# Mutating a minibinder against a RadC-like JAB domain protein

The target was a RadC-like JAB domain-containing protein from an unclassified Marinobacterium.

Target sequence: MSKFTNQEQQVINAALSVIQNKLSQKNGLALPIEMQNYLRIRLACDKDEWLCAMFMNNQYRMISFQRLFRGPVSVSSFMLRVIARKALELNAAAVVLCQNHIEGDVVPRDEERELAGKVRDALALFSIRLLDHIFVSKKDSYSLAEYELLHLGR

Starting binder: MVSFLDDYDRRILRRRRPLLERFYRRFRRLSGLPPREARRFFFAIILSFVWPNRIQRDAGLFDDSDESFKRSFREIMERYLRLIRAAR

The two are predicted to dock like this:
């Protein structure tokens, strides 16, 4: 993985801070494209794949971003419990799941699609919405919510 | 397949399908993007409408008229067009 100089890291941190402020602002709703850009910047240089979650309040503003599981996704009740516990601890009203793919392909794997459905169902028991599951690489992003919209009229 | 839209979201979008098709044609023309990229951006615009619409609906402030839909969607589409122009 590439290493950034201290100066380059400062630029990256400043960009993340600006986007994070927009995502957390009380007076405006961040655009989904800004959320995808935040996630790409945050995960682009990770050497490992992570399953992450963005936890959000009832105005869909970010409370917290957390890396939850390292490595390939394997759907389990433990994974669901961890995601649900974190959401409840943070008093989140909504969650966005995010993963990076190390190889430049952002297309979701079958296990990753299965996870999204199970997380949605688990969170729904507590009236917490799963808003999206976003996959990122260095060059691109892929939103399952946007994909659903593509097939809405069929 | 997992669904990120509730039944109300789906109903609103299906009812407005002719308007959405008109907005898409306008967006493709104004953005100057290749068709595949324009389509991807347009779905992001739709999602950018769904989330605030849901928040307003939950607060009891929702106006379900065609005029309100057109106004809100146009405003969001204009914000995306500005972002695209700024990225050039």
């Amino acid at each position: 993985m590439s290493k950034f100089t201290n100066q380059e890291q400062q630029v990256i941190n400043a960009a993340l801070s600006v986007i994070q402020n927009k995502l957390s602002q009380k007076n405006g709703l961040a655009l989904p494209i800004e959320m995808q850009n935040y996630l790409r910047i945050r995960l682009a240089c990770d050497k490992d794949e992570w399953l992450c979650a963005m936890f959000m309040n009832n105005q869909y503003r970010m409370i917290s971003f957390q890396r939850l599981f390292r490595g390939p996704v394997s759907v389990s009740s433990f994974m669901l419990r961890v995601i649900a516990r974190k959401a409840l601890e943070l008093n989140a009203a909504a969650v966005v799941l995010c993963q990076n793919h190390i190889e430049g392909d952002v297309v979701p794997r079958d296990e990753e699609r299965e996870l999204a459905g199970k997380v949605r169902d688990a969170l729904a028991l507590f009236s917490i919405r799963l808003l999206d599951h976003i996959f990122v690489s260095k060059k691109d992003s892929y939103s399952l919510a946007e994909y659903e919209l593509l097939h809405l009229g069929r | 397949m997992v669904s990120f839209l509730d039944d109300y979201d789906r109903r609103i979008l299906r009812r407005r399908r002719p308007l959405l098709e008109r907005f898409y044609r306008r967006f493709r023309r104004l953005s100057g993007l290749p068709p595949r990229e324009a389509r991807r951006f347009f779905f992001a615009i739709i999602l950018s409408f769904v989330w605030p619409n849901r928040i307003q609906r939950d607060a009891g402030l929702f106006d379900d008229s065609d005029e309100s839909f057109k106004r809100s969607f146009r405003e969001i589409m204009e914000r995306y067009l500005r972002l695209i122009r700024a990225a050039r």

All structures and outcomes here were computed predictions, not laboratory measurements.

## 1. Leu47Phe

Leu47, in the binder's second helix, rested against target Ala145 and Leu149. With phenylalanine in its place, predicted binding fell sharply, and the starting design remained the current lead. The complex could not be modelled reliably, perhaps because the rigid ring needed more room than the site offered.

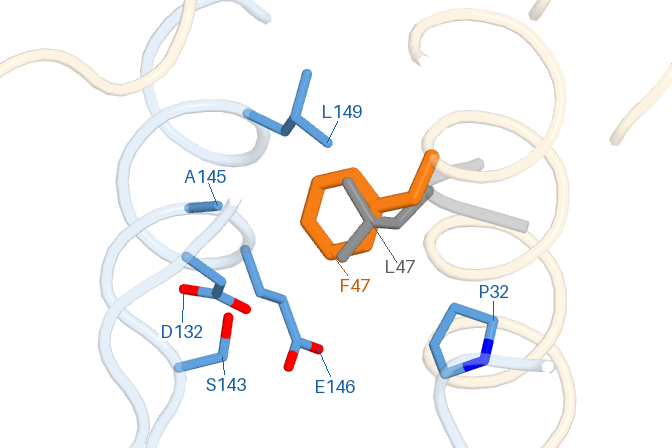
Leu47Phe near target Ala145 and Leu149, with the old side chain gray, the new one orange and target residues blue. Each close-up shows one of several predicted models, with close polar atoms joined by dashes; the text counts only contacts that most of the models share.

## 2. Arg54Phe

Arg54, also in helix 2, lay against target Arg129, bringing two positive charges together. Relative to the current lead, predicted binding was about unchanged, and the mutation was not kept. Phenylalanine still touched Arg129 without the repulsion, but new salt bridges elsewhere may have been offset by lost contacts near the binder's N-terminus.

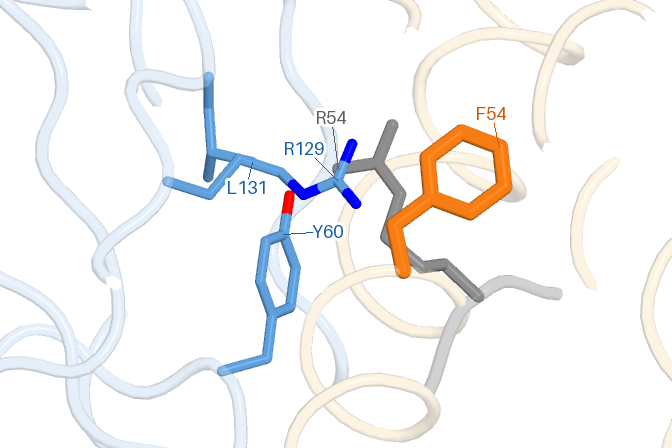
Arg54Phe with target Tyr60, Arg129 and Leu131.

## 3. Phe43Gly and Ala44Ser

In helix 2, Phe43 covered target Glu146, Leu149 and Leu150, while Ala44 only grazed Pro32 and Glu146. The pair was computed to be favorable, and this variant became the current lead.

Gly43 gave up nearly all the ring's contacts, but Ser44 hydrogen-bonded to target Glu146. Binder Arg40 also formed a salt bridge with that glutamate, and binder Arg39 reached target Leu150. Polar partners may have suited the carboxylate better than a ring, although this variant could not separate the two mutations.

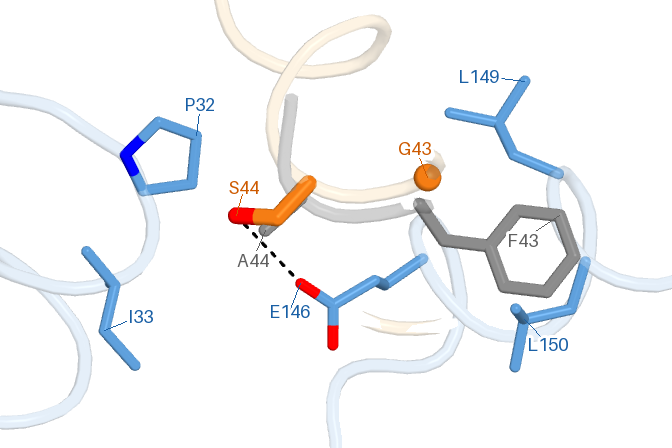
Phe43Gly and Ala44Ser near target Pro32, Glu146, Leu149 and Leu150.

## 4. Leu13Glu

Leu13, in helix 1, made a nonpolar contact with target Leu152. Glutamate seemed to hurt predicted binding and was discarded. It found no lasting partner, and the binder adopted a different pose, suggesting that a charged group was a poor substitute beside leucine.

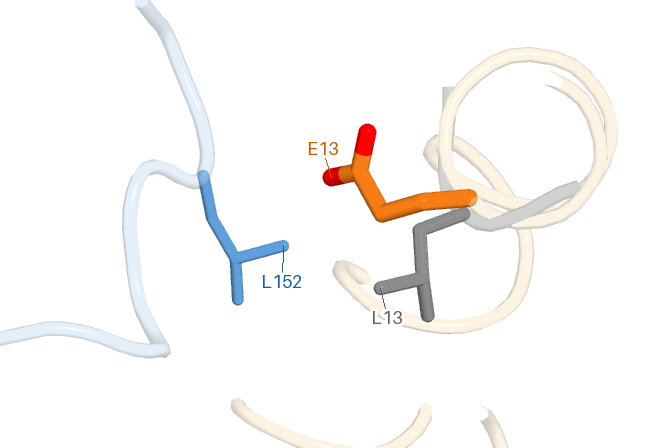
Leu13Glu and target Leu152, with the old binder superimposed on the new pose.

## 5. Leu47Ser and Asp58Glu

In the current lead, Leu47 sat among target Pro32, Ala145, Glu146 and Leu149, and Asp58, later in helix 2, formed a salt bridge with target Arg129. Together the mutations made a much looser predicted binder and were rejected. No dependable pose emerged. Serine may have left a nonpolar site underfilled, but the longer acid at 58 could also have contributed.

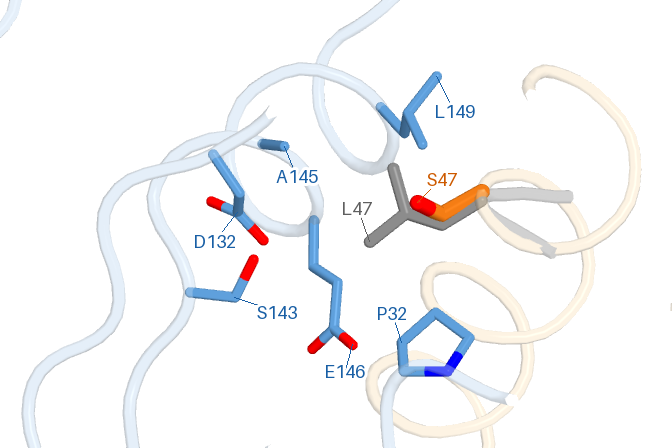
Leu47Ser near target Pro32, Ala145, Glu146 and Leu149.

## 6. Arg54Gln

Binder Arg54 still stood close to the like charge of target Arg129. When glutamine replaced it, predicted binding went up, and this variant became the current lead.

Gln54 lay against Arg129, as did binder Asp58, although binder Arg40 lost its salt bridge to target Glu146. Charge removal was probably not the whole explanation, since phenylalanine had brought no gain in the starting design. A neutral but polar side chain may have been the better neighbor for arginine.

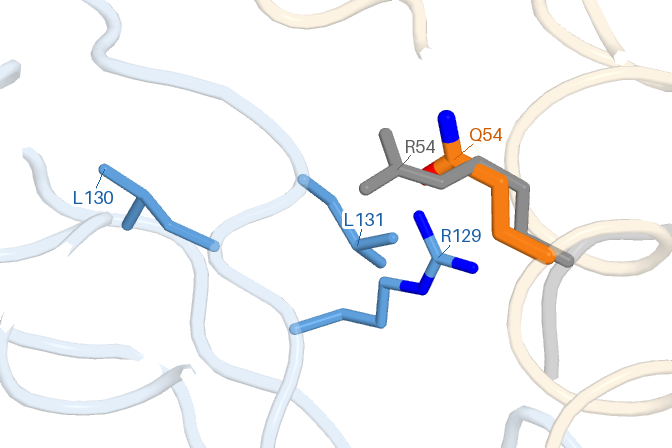
Arg54Gln with target Arg129, Leu130 and Leu131.

## 7. Leu47Glu

Binder Leu47 contacted target Pro32, Ala145, Glu146 and Leu149. With glutamate there, modelled binding deteriorated greatly, and leucine stayed. Glu47 retained the Pro32 and Leu149 contacts but brought its charge close to target Asp132. The larger, smaller and charged replacements together suggested a site suited to a medium-sized aliphatic residue.

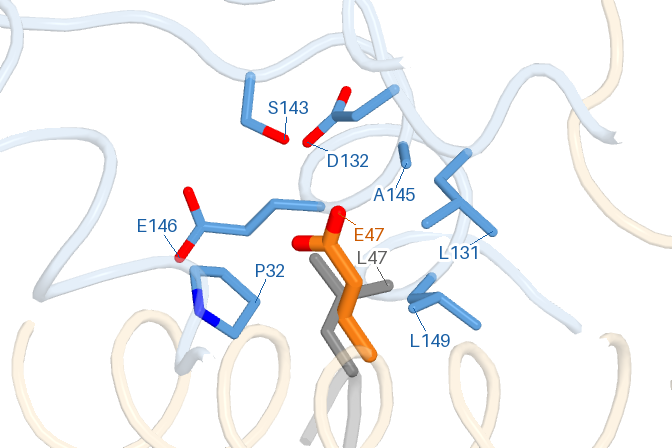
Leu47Glu near target Pro32, Asp132, Ala145 and Leu149.

## 8. Ser44Ala

Binder Ser44 hydrogen-bonded to target Glu146. Restoring alanine was predicted to be unfavorable, so serine was retained. Ala44 merely brushed target Pro32 and Glu146, and binder Arg39 lost contact with target Leu150. This reversal isolated a benefit of serine, probably through its hydroxyl, while leaving the value of Gly43 unresolved.

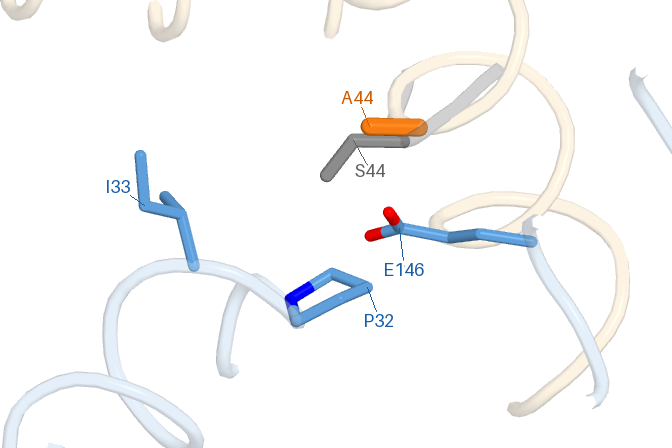
Ser44Ala with target Pro32, Ile33 and Glu146.

## 9. Tyr80His

Tyr80, in helix 3, leaned on target Leu31 and Ile33. Histidine appeared to help predicted binding, and this variant became the current lead.

His80 kept only the Leu31 contact, but hydrogen bonds formed elsewhere: binder Leu5 to target Glu148, binder Arg39 to the backbone of target Leu150, and binder Arg40 to target Gln36. Binder Ser44 exchanged target Glu146 for the backbone of Ile33, and binder Leu13 left target Leu152. The smaller ring may have let the binder settle more favorably.

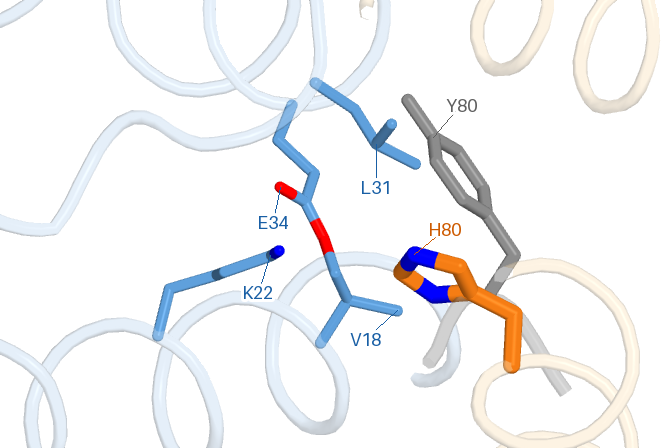
Tyr80His near target Leu31 and Glu34, with the old binder superimposed on the new pose.

## 10. Ser44Tyr and Ala87Ser

Ser44 touched target Ile33 and hydrogen-bonded to its backbone, whereas Ala87, at the end of helix 3, had no persistent partner. The double mutant was predicted to bind far more loosely and was dropped.

Tyr44 reached target Pro32, Met35 and Leu131 and hydrogen-bonded to Asp132, while Ser87 skimmed the loop around target Leu29. The pose shifted, pulling binder Val2 off target Ala116 and Arg120. Tyrosine's bulk was a plausible cause, though not isolated here.

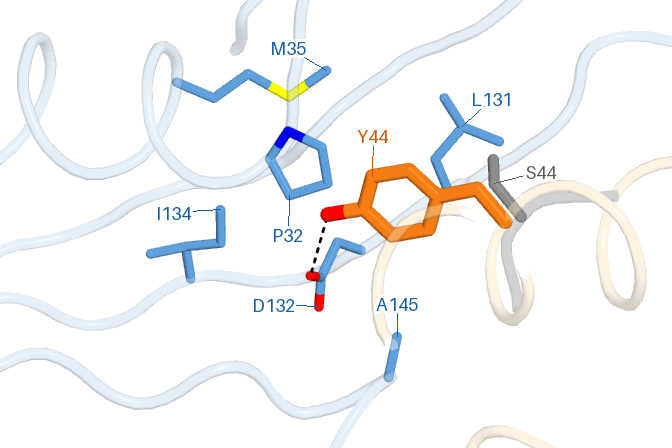
Ser44Tyr near target Pro32, Met35, Leu131 and Asp132, with the old binder superimposed on the new pose.

## 11. Leu5Val

Leu5, in the binder's N-terminal loop, touched target Glu148, Leu149 and Leu152 and made a backbone hydrogen bond with Glu148. With valine substituted, predicted binding went down, and the current lead stood. Val5 kept the hydrogen bond but no longer reached Leu152, so leucine's extra length probably mattered.

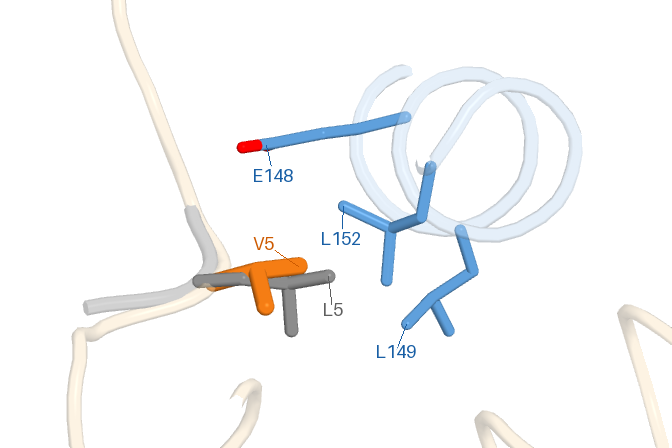
Leu5Val with target Glu148, Leu149 and Leu152.

## 12. Arg22Asp

Arg22, in helix 1, had no regular contact with the target. Computed binding worsened with aspartate, which was not kept. Asp22 had no partner either, so local contacts did not explain the result. Several helix 2 contacts were lost, possibly because reversing the charge or lowering helix propensity disturbed the binder itself.

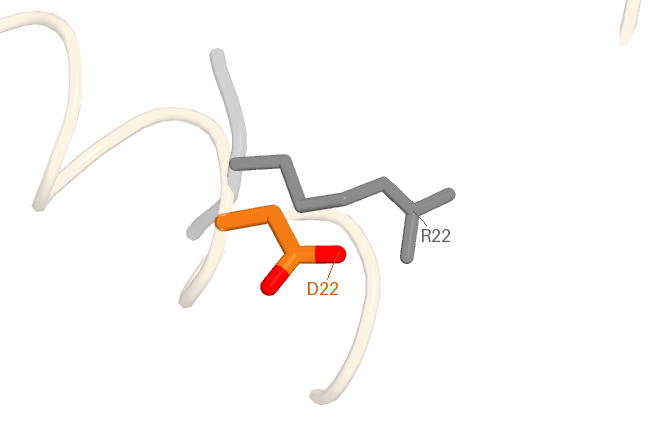
Arg22Asp, with no target residue close enough to be drawn.

## 13. Ser44Tyr

This variant replaced only Ser44, the hydrogen-bond partner of the target's Ile33 backbone. It was strongly unfavorable in the prediction and was rejected.

Tyr44 again bonded to target Asp132 and spread over nearby residues. The pose shifted, binder Val2 lost target Ala116 and Arg120, and binder Asp6 lost its salt bridge to target Arg129. Tyrosine alone thus sufficed for a large decline, apparently gaining its contacts by displacing the binder.

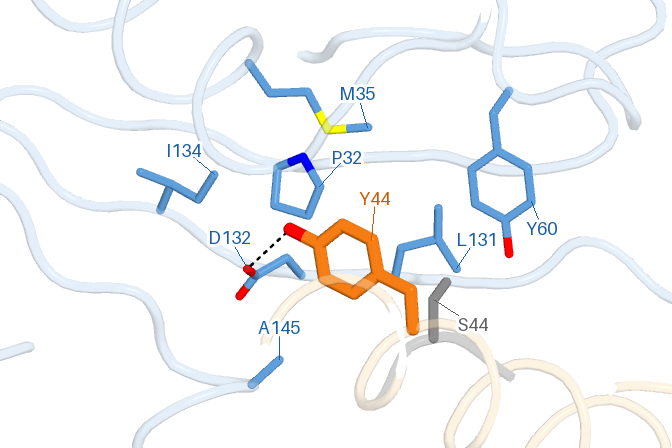
Ser44Tyr near target Met35, Tyr60, Leu131 and Asp132, with the old binder superimposed on the new pose.

## 14. Phe41Tyr and Ser48Thr

In helix 2, Phe41 rested on target Leu31 and Ile33, and Ser48 lightly touched Ala30, Leu31 and Pro32. The pair appeared to hurt predicted binding severely and was discarded.

Tyr41 kept only target Leu31, while Thr48 pressed against Leu29 and Leu31. Binder Ile45 lost target Leu31, and binder Arg39 lost its hydrogen bond to target Leu150. Either enlargement could have crowded this nonpolar loop.

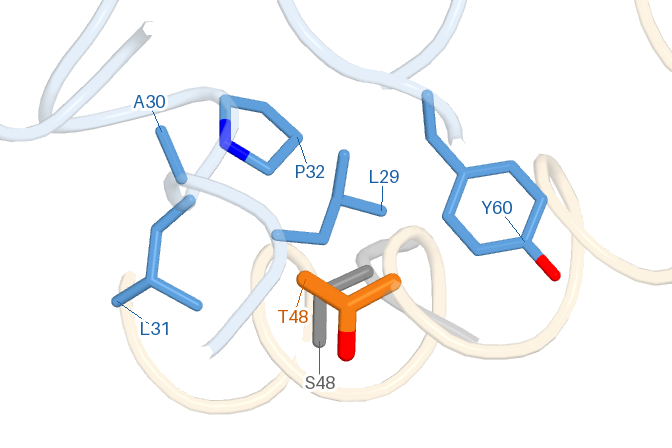
Ser48Thr near target Leu29, Ala30, Leu31 and Pro32.

## 15. Arg36Gln and Phe41Ser

Binder Arg36, in helix 2, had no stable target contact, while Phe41 covered target Leu31 and Ile33. The variant was a looser binder in the prediction, and the current lead was retained. Neither new residue engaged the target consistently. Losing the ring's hydrophobic contacts was the simplest explanation, though a contribution from Arg36Gln could not be excluded.

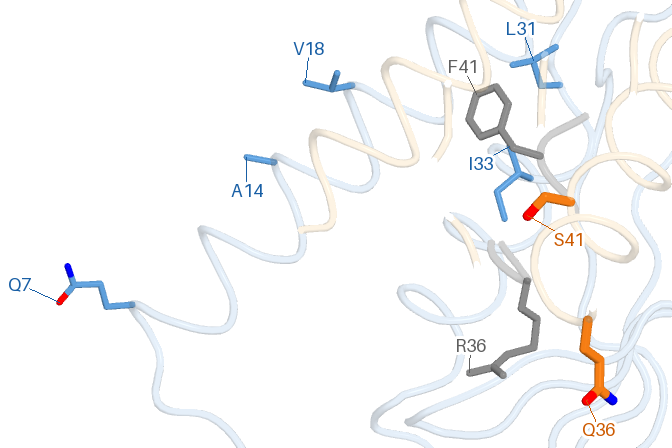
Arg36Gln and Phe41Ser with target Leu31 and Ile33.

## 16. Phe4Trp

Phe4, in the N-terminal loop, nestled among target Leu130, Leu131, Asp132, Leu144 and Ala145, with a backbone hydrogen bond to Glu148. With tryptophan, predicted binding dropped steeply, and phenylalanine stayed. Trp4 preserved those interactions and added target Ala116 and His133, so contacts did not account for the decline. The larger ring may have fitted only with strain.

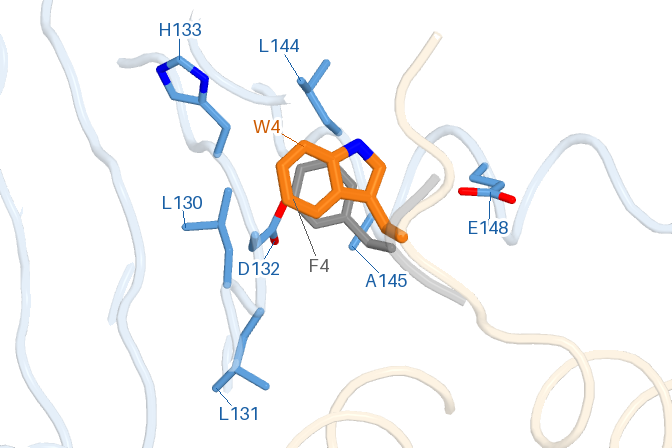
Phe4Trp near target Leu130, His133, Leu144 and Ala145.

## What the predictions favored

The best design was variant 9, carrying Phe43Gly, Ala44Ser, Arg54Gln and Tyr80His. It was predicted to bind far better than the starting design, with a confidently modelled interface.

Final binder: MVSFLDDYDRRILRRRRPLLERFYRRFRRLSGLPPREARRFFGSIILSFVWPNQIQRDAGLFDDSDESFKRSFREIMERHLRLIRAAR

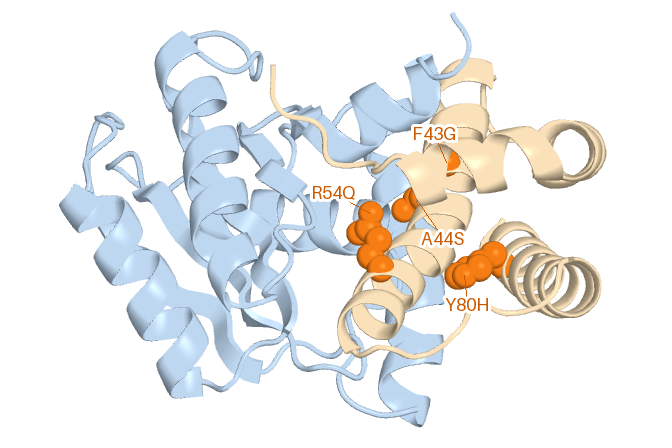
The final complex, with the target pale blue, the binder pale orange and side chains that differ from the start as orange spheres.

The predictions favored well-fitted hydrophobic anchors on the binder: Phe4 by target Leu130 and Leu144, Leu5 reaching target Leu152, and Leu47 between target Pro32 and Leu149. Binder Phe41 covered target Leu31 and Ile33, though it was never changed alone. Binder Trp51, against target Met35, Tyr60 and Leu131, was extensively engaged but untested.

Around these anchors, the predictions preferred a small hydroxyl-bearing residue at binder position 44, alongside Gly43, and histidine over tyrosine at 80. Target Arg129 was best met by neutral, polar Gln54, with salt bridges from binder Asp6 and Asp58. Binder Arg10 and Arg40 complemented target Glu148 and Glu146.

The predictions disfavored larger aromatics at binder positions 4, 44 and 47, a shorter side chain at 5, and acids at 13, 22 and 47. Side chains that fitted the existing pose mattered more than additional contacts.